# Designing a minibinder against FolD 2

This site poses a problem of mixed chemistry: nonpolar side chains lie among charged groups and glycine-containing loops, and any polar atom a binder buries loses its hydrogen bonds to water. The target is bifunctional protein FolD 2 from Hydrogenovibrio crunogenus, and the binder is an 89-residue helical protein.

Target sequence: MSAQVINGKVVAKTVIDRVKQRVQLRKSQGLRAPGLAVILIGDDPASSVYVNNKKKACEEAGLVSKSWNWPSKATQYELLELIKQLNEDTSIDGILVQLPLPDHIDAETIIEAIHPDKDVDGFHPYNIGRLTVRMPTLRPCTPYGCMNLLNHYDLSVKGKHAVIVGASNIVGRPMSLELLLAGATTTVCHRFTADLQTHVSMADILVTAVGKPNFIPADWIKPGAIVVDVGINRLPDGSLTGDVDPRAREVAAYVTPVPGGVGPMTIATLLENTLKACEIHQLGAVS

Starting binder: MERRFEGFSNQELAQALFRIKERLHELEDRPDDPEAAEERRAAFEEASQIIYEYEERGDGESAFEAAYSLLPFVDGLAGFRFFRAFLRQ

Modelled complex:
């Protein structure tokens, strides 16, 4: 029996269409559109193209975007002052600073200066802390994207054993928190884990974010497991594969494909977070 | 930004990215070593140059896939919050 494919492109479109509908409803009620500020520091023409592409995605969903394209000589002080202004700007619901920043600007300082209520990537330590204590606000984009995939396919995690392989701040750690919030028993594995096979073989839900091609053999997969492969790996021959051996489809009940699984969920979740931030800000203002 | 990889074929870009990721995996075994931290920074800069080359060729899909593929390596070594390598200056 072959696993059912979790189609991330379809789910991402569904999420984005829902965001569009909610934005249209807000406009019909005389409420403002969500606002996203995008900041780029650098003289690189390719970086300007990246900013324009994100602006187009926002506009297609009905959001208002504003961008600041500053030269690479811009100082950390100037950037912190802009962030302070944007934090207080009631027309802006999300602030996204394009990385990398010039060497004279400390990216961690900049990211932490963004108000948690406008952290639409969902990785500000305050927002991760709220997730930890069961008070989530803005969600970490890639991990929450994985939860959106599971929910779309009616794949309940409650009471299931979820194994997360990879403990990065961006994926593995917040992924474990999202699954824990949803009622899974979680095991987080990393490079120090002894006997990785034993942990993987017990997984009802396996999430991998290692960045190493075919790292998890198919014969480790528990029959009937749900496999969420976050990794995308370009092989030397130019082809793409995930962290999990593609023969996992012969054992698992569900698998995310690579590409077309988790990756498409990143922009969808960003737009969803921006809308949610706007809705939270509006409720506070209207009361 | 200089197009460091302009003369590379698509297969050569894939091979370069693959080797960079192998190096990143090796460096994960030495998380507190200052020399390893500098090597990791250089590897991300090199990967960013490959991503930039994909963008200059109009291959936005490959650029996104390359940038996204580095996500597992963005963690607590520098307290890094955003995916850095995609947005080269």
């Amino acid at each position: 029996m072959s696993a059912q494919v979790i189609n991330g492109k379809v789910v991402a479109k569904t999420v984005i269409d829902r965001v569009k509908q909610r934005v249209q409803l807000r406009k019909s009620q005389g409420l403002r559109a969500p606002g996203l500020a995008v900041i780029l520091i650098g003289d690189d023409p390719a970086s300007s193209v990246y900013v324009n592409n994100k602006k187009k995605a926002c506009e297609e969903a009905g959001l208002v975007s504003k961008s600041w394209n500053w030269p690479s000589k811009a100082t950390q002080y100037e950037l912190l002052e802009l962030i302070k202004q944007l934090n207080e700007d009631t027309s802006i619901d999300g602030i996204l600073v394009q990385l990398p920043l010039p060497d004279h600007i400390d990216a961690e300082t900049i990211i932490e200066a963004i108000h948690p209520d406008k952290d639409v990537d969902g990785f500000h330590p305050y927002n991760i802390g709220r997730l930890t204590v069961r008070m989530p606000t803005l969600r970490p984009c890639t991990p929450y994207g994985c939860m959106n995939l599971l929910n779309h396919y009616d794949l309940s995690v409650k009471g299931k054993h979820a194994v997360i392989v990879g403990a990065s701040n961006i994926v593995g750690r917040p992924m474990s928190l999202e699954l824990l919030l949803a009622g899974a028993t979680t095991t987080v594995c990393h490079r120090f884990t002894a006997d990785l096979q034993t942990h993987v073989s017990m997984a009802d839900i396996l999430v991998t974010a290692v960045g190493k091609p075919n790292f998890i053999p198919a014969d480790w997969i528990k029959p009937g497991a749900i496999v969420v492969d976050v990794g995308i790996n370009r092989l030397p021959d130019g082809s793409l594969t995930g962290d999990v051996d593609p023969r996992a489809r012969e054992v698992a009940a569900y698998v995310t494909p690579v590409p077309g699984g988790v990756g498409p969920m990143t922009i969808a979740t960003l737009l969803e977070n921006t809308l949610k931030a706007c809705e939270i800000h509006q409720l506070g203002a209207v009361s | 930004m200089e197009r460091r990889f302009e003369g590379f074929s698509n297969q050569e870009l894939a091979q370069a990215l693959f080797r960079i990721k192998e190096r990143l995996h090796e460096l994960e075994d030495r998380p507190d070593d200052p020399e390893a931290a500098e090597e990791r920074r250089a590897a991300f800069e090199e990967a960013s140059q490959i991503i930039y080359e994909y963008e200059e060729r109009g291959d936005g899909e490959s650029a996104f896939e390359a940038a996204y593929s580095l996500l597992p390596f963005v963690d607590g070594l520098a307290g890094f919050r955003f995916f850095r390598a995609f947005l080269r200056q």

All structures and outcomes here are computed, and none is measured. Each mutant is made from, and compared with, the best design so far. Residues belong to the binder unless marked as the target's.

## Helix contacts and the adjoining loop

What does F18M do, given that Phe18 in helix 1 rests on target Leu235 and Pro236?

Prediction: The mutant is a poorer predicted binder. Met18 keeps only target Pro236, suggesting that a broad ring covers this patch better than a flexible chain.

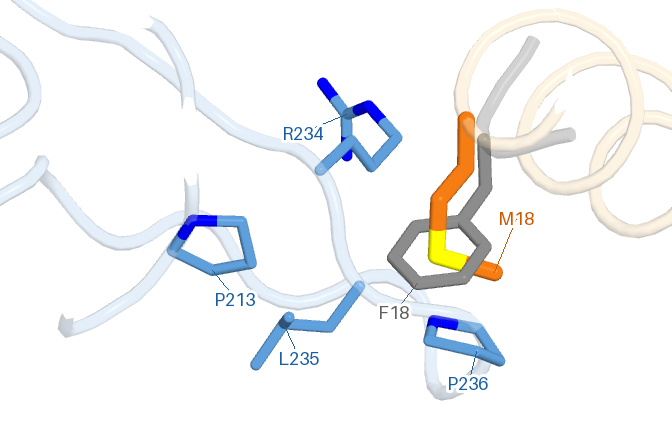
F18M beside target Leu235 and Pro236, with the old side chain gray, the new one orange and target residues blue. In every panel, a dashed line is a polar contact in that particular model; the text counts only contacts that most of the models share.

His25 hydrogen-bonds to the backbone of target Gly211, Glu56 grazes target Ala46, and Leu71 lies against target Thr142, Ile170 and Val171. What follows from H25N+E56I+L71P?

Prediction: This is a far poorer predicted binder, with no reliably placed complex. Proline may disrupt helix 3, but the mutations cannot be judged separately.

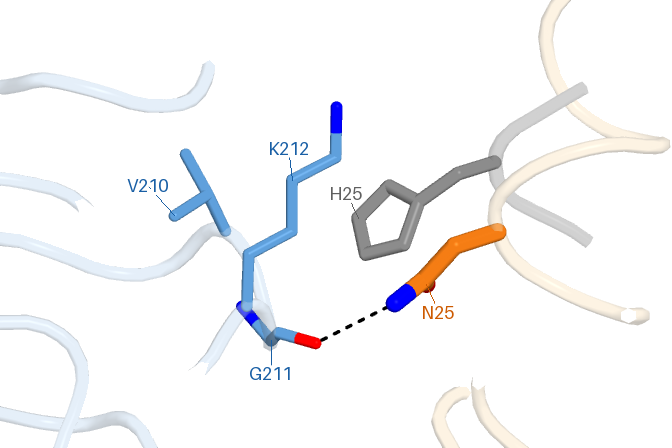
H25N with target Val210, Gly211 and Lys212.

How does A14I+Y52R+F86R fare, when Ala14 touches target Arg234, Tyr52 target Asp44 and Ala46, and Phe86 target Tyr50?

Prediction: It is a poorer predicted binder. The pose shifts, and although Ile14 keeps its partner, Arg52 only brushes target Asp44 and Arg86 has no lasting contact. Losing two aromatic surfaces may be the cost.

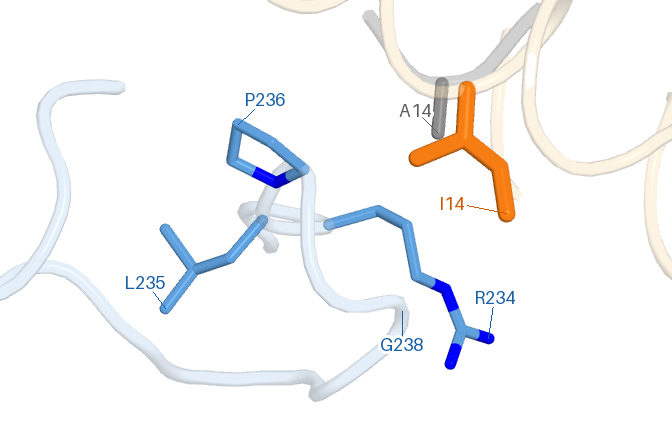
A14I near target Arg234 and Pro236.

Pro72 sits on target Ala209, Val210 and Gly211, Leu87 grazes target Tyr50, and Gln89 lacks a stable partner. What about P72Q+L87W+Q89V?

Prediction: The result is a poorer predicted binder that docks differently. Gln72 and Val89 merely skim target Gly211 and Arg173, respectively, and Trp87 settles on nothing. Proline's rigidity may have shaped the loop.

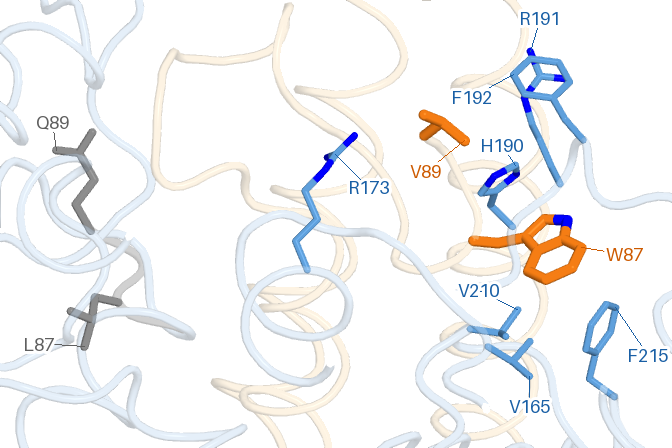
L87W+Q89V near target Arg173 and Arg191, with the old binder laid onto the new pose.

Phe64 in helix 3 covers target Gly263. What happens with F64Q?

Prediction: This mutant is a poorer predicted binder. Gln64 disengages, and Leu71 loses its packing too. Glycine leaves backbone exposed, which probably suits a flat ring better than a polar amide.

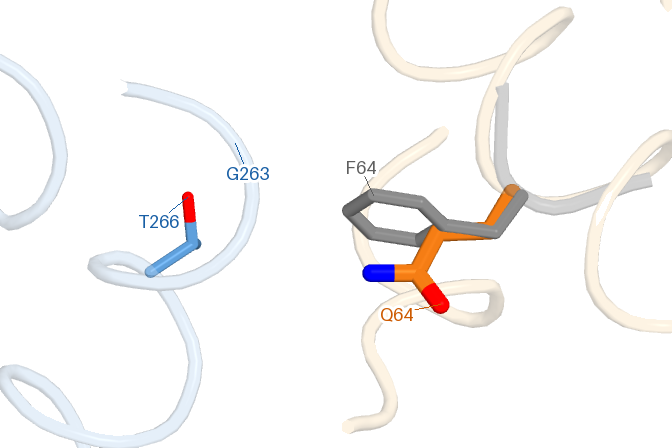
F64Q with target Gly263 and Thr266.

## The rim and helix 4

What comes of Q15L+I51Y, where Gln15 meets target Pro236 and Ile51 just reaches target Tyr50?

Prediction: It is a comparable predicted binder and is not kept. Leu15 retains the proline contact and Tyr51 only grazes target Tyr50 and Gln98, so apparently little new surface is buried.

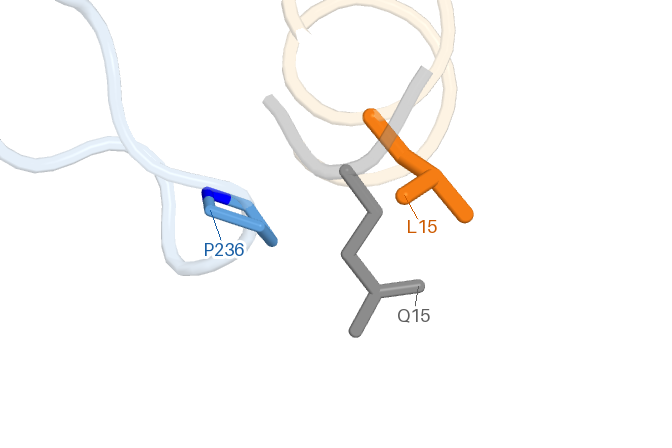
Q15L beside target Pro236.

Leu87 lightly touches target Tyr50. How does L87V compare?

Prediction: Predicted binding is about the same, and leucine stays. Val87 has no persistent contact, but there is probably little to lose here in this pose.

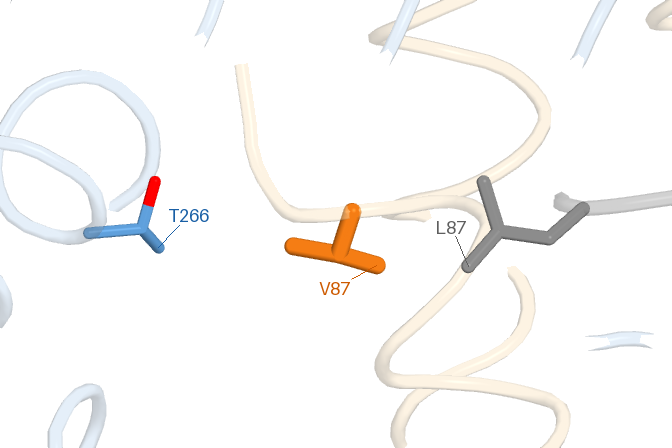
L87V near target Thr266, with the old binder laid onto the new pose.

Arg81 brushes target Ile111, while Phe86 leans on target Tyr50. What does R81N+F86Y do?

Prediction: The mutant is a better predicted binder, and both mutations carry forward. Asn81 fits against target Leu99 and Ile111, and Tyr86 meets target Thr266. A short, neutral residue at 81 may suit those nonpolar neighbours, though neither mutation is tested alone.

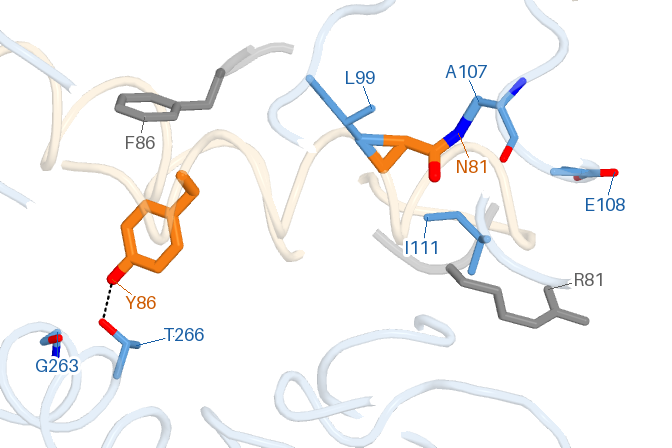
R81N+F86Y with target Leu99, Ile111 and Thr266, the old binder overlaid on the new pose.

Arg19 has no regular partner on the target. What is the effect of R19A?

Prediction: This is an equivalent predicted binder, so Arg19 remains. Ala19 also stays clear, suggesting that the position contributes little.

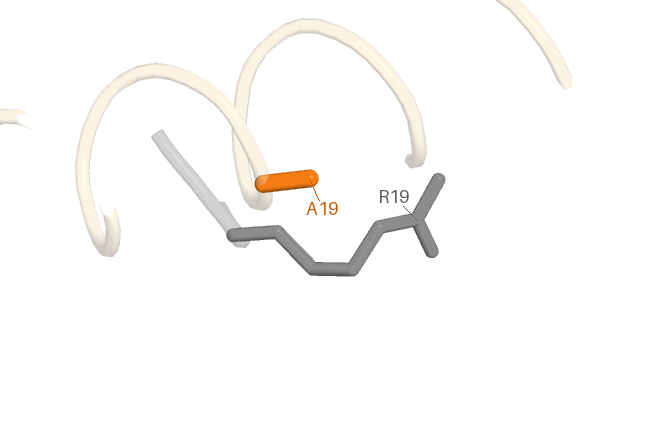
R19A, with no target residue close enough to draw.

What about F83E+R84H, when Phe83 skims target Asp121 and Arg84 skims target Tyr50 and Gln98?

Prediction: The pair gives a poorer predicted binder with a shifted pose. Glu83 holds no contact, and His84 barely reaches target Pro100. Repulsion between Glu83 and target Asp121 may contribute.

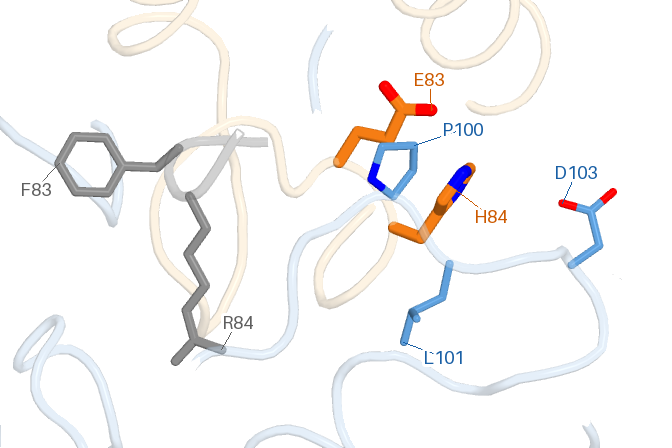
F83E+R84H near target Pro100 and Asp103, the old binder overlaid on the new pose.

## Helix 3, the loop and their neighbours

Tyr68 hydrogen-bonds to the backbone of target Val230 and touches target Ile232, Gly263 and Thr266. Val74 meets target Ile170, and Phe83 grazes target Asp121. How does Y68F+V74S+F83Y fare?

Prediction: It is a better predicted binder and becomes the best design so far. Phe68 gives up the hydrogen bond and target Thr266 but adds target Thr142 and Val262, while Ser74 keeps target Ile170. Tyr83 lies along target Leu96, Val97 and Gln98, hydrogen-bonding to target Asp121 and, through its own backbone, to target Gln98. A hydroxyl may be more useful at 83 than at 68, but the credit belongs to the combination.

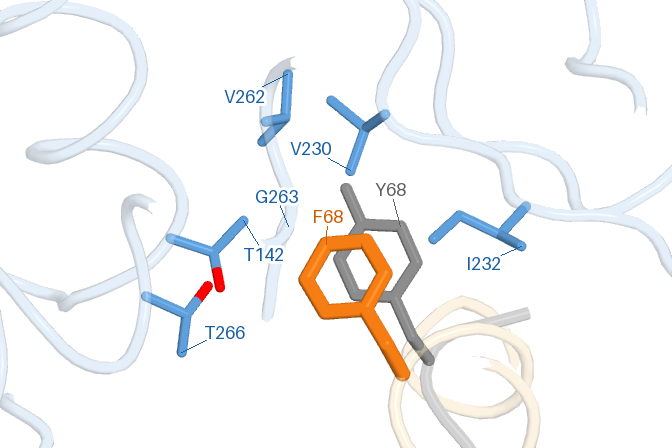
Y68F among target Thr142, Val230, Ile232 and Val262.

Leu77 nestles against target Glu108, Ile111, Glu112 and Pro125. What does L77K do?

Prediction: The mutant is a far poorer predicted binder. Despite the nearby glutamates, Lys77 finds no stable partner and the pose shifts. This patch seems to reward nonpolar packing over charge pairing.

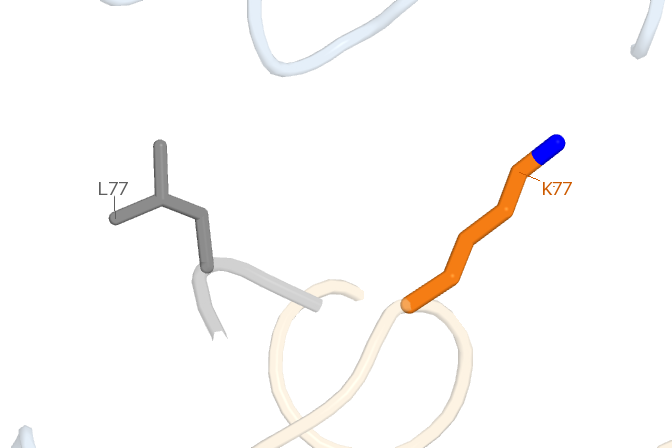
L77K, with the old binder laid onto the new pose.

Phe68 fills the patch around target Val230, Arg84 forms a salt bridge with target Asp44, and Leu87 now contacts target Val38 and Lys55. What follows from F68A+R84V+L87I?

Prediction: A far poorer predicted binder results, in a shifted pose. Ala68 only grazes target Ile232, Val84 disengages, and Ile87 brushes target Thr266 and Ile267. Lost ring packing and the lost salt bridge are both plausible causes.

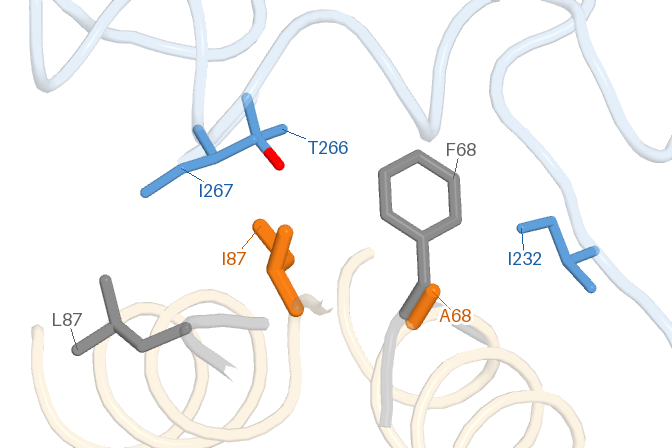
F68A+L87I with target Ile232, Thr266 and Ile267, the old binder overlaid on the new pose.

Ala14 touches target Arg234, Glu56 skims target Ala46 and Val49, and Ser74 meets target Ile170. How does A14D+E56Q+S74G compare?

Prediction: It is a poorer predicted binder. Asp14 gains a salt bridge with target Arg234, but Gln56 loses contact and Gly74 barely reaches target Ser168 and Asn169. A looser loop might outweigh the new charge pair.

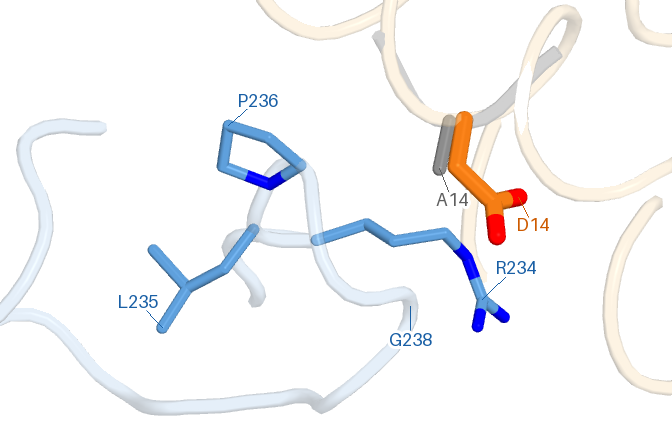
A14D beside target Arg234 and Gly238.

Asn81 pairs its backbone with that of target Leu99 and hydrogen-bonds to target Asp121. What happens with N81E?

Prediction: This is a poorer predicted binder. Glu81 loses both partners and the pose moves, plausibly because the target aspartate repels a second carboxylate.

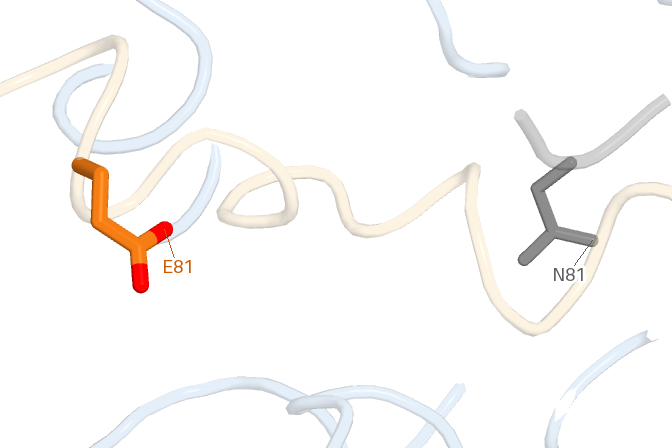
N81E, with the old binder laid onto the new pose.

## Helix 2

Ile51 now makes no consistent target contact. What does I51V do?

Prediction: The mutant is a better predicted binder and is carried forward. Val51 also stays off the target, while Phe68 gains target Thr266. The contacts do not readily explain the improvement.

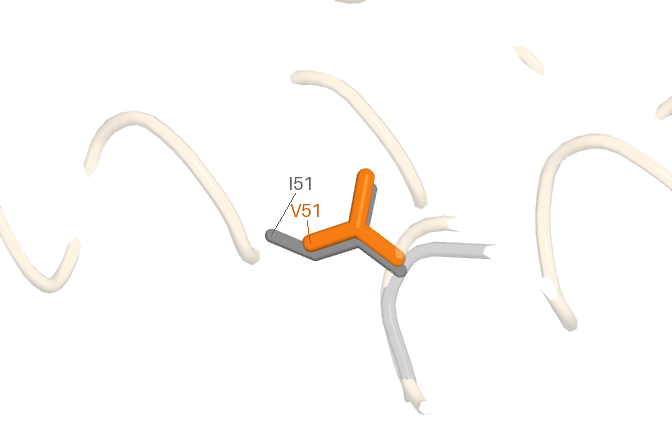
I51V, with no target residue close enough to draw.

Glu56 now rests on target Ser47. What comes of E56W?

Prediction: It is a far poorer predicted binder. Trp56 meets target Pro45, which Arg3 no longer touches, and Phe44 and Phe64 also lose contacts. The bulky ring may disturb how the binder sits.

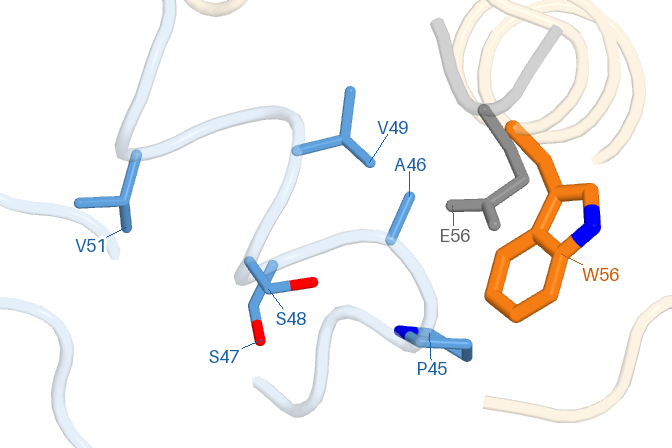
E56W beside target Pro45, Ala46 and Ser47.

## What this target wants

The overall best design carries I51V+Y68F+V74S+R81N+F83Y+F86Y. It is a far better predicted binder than the start, with a confidently modelled interface.

Final binder: MERRFEGFSNQELAQALFRIKERLHELEDRPDDPEAAEERRAAFEEASQIVYEYEERGDGESAFEAAFSLLPFSDGLAGFNFYRAYLRQ

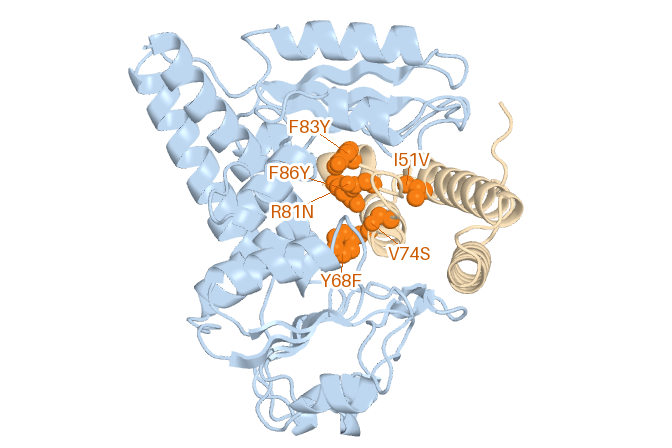
The final complex, with the target pale blue, the binder pale orange and side chains that differ from the start as orange spheres.

The predictions favor nonpolar anchors, most clearly Phe18 on target Leu235 and Pro236, Phe64 over target Gly263, and Leu77 against target Ile111 and Pro125. Combined mutants also point to a ring at 68, leucine at 71 and proline at 72.

Around target Gln98, Leu99 and Asp121, they favor neutral hydrogen-bonding residues, Asn81 and Tyr83, with Arg84 pairing with target Asp44. The evidence for 83 and 84 comes only from combinations. Valine is preferred at 51, even without direct contact.

The predictions argue against charge or polarity at the nonpolar anchors, acidic side chains near target Asp121, and tryptophan at 56. They favor preserving close packing, since placing an opposite charge nearby does not guarantee better modelled binding.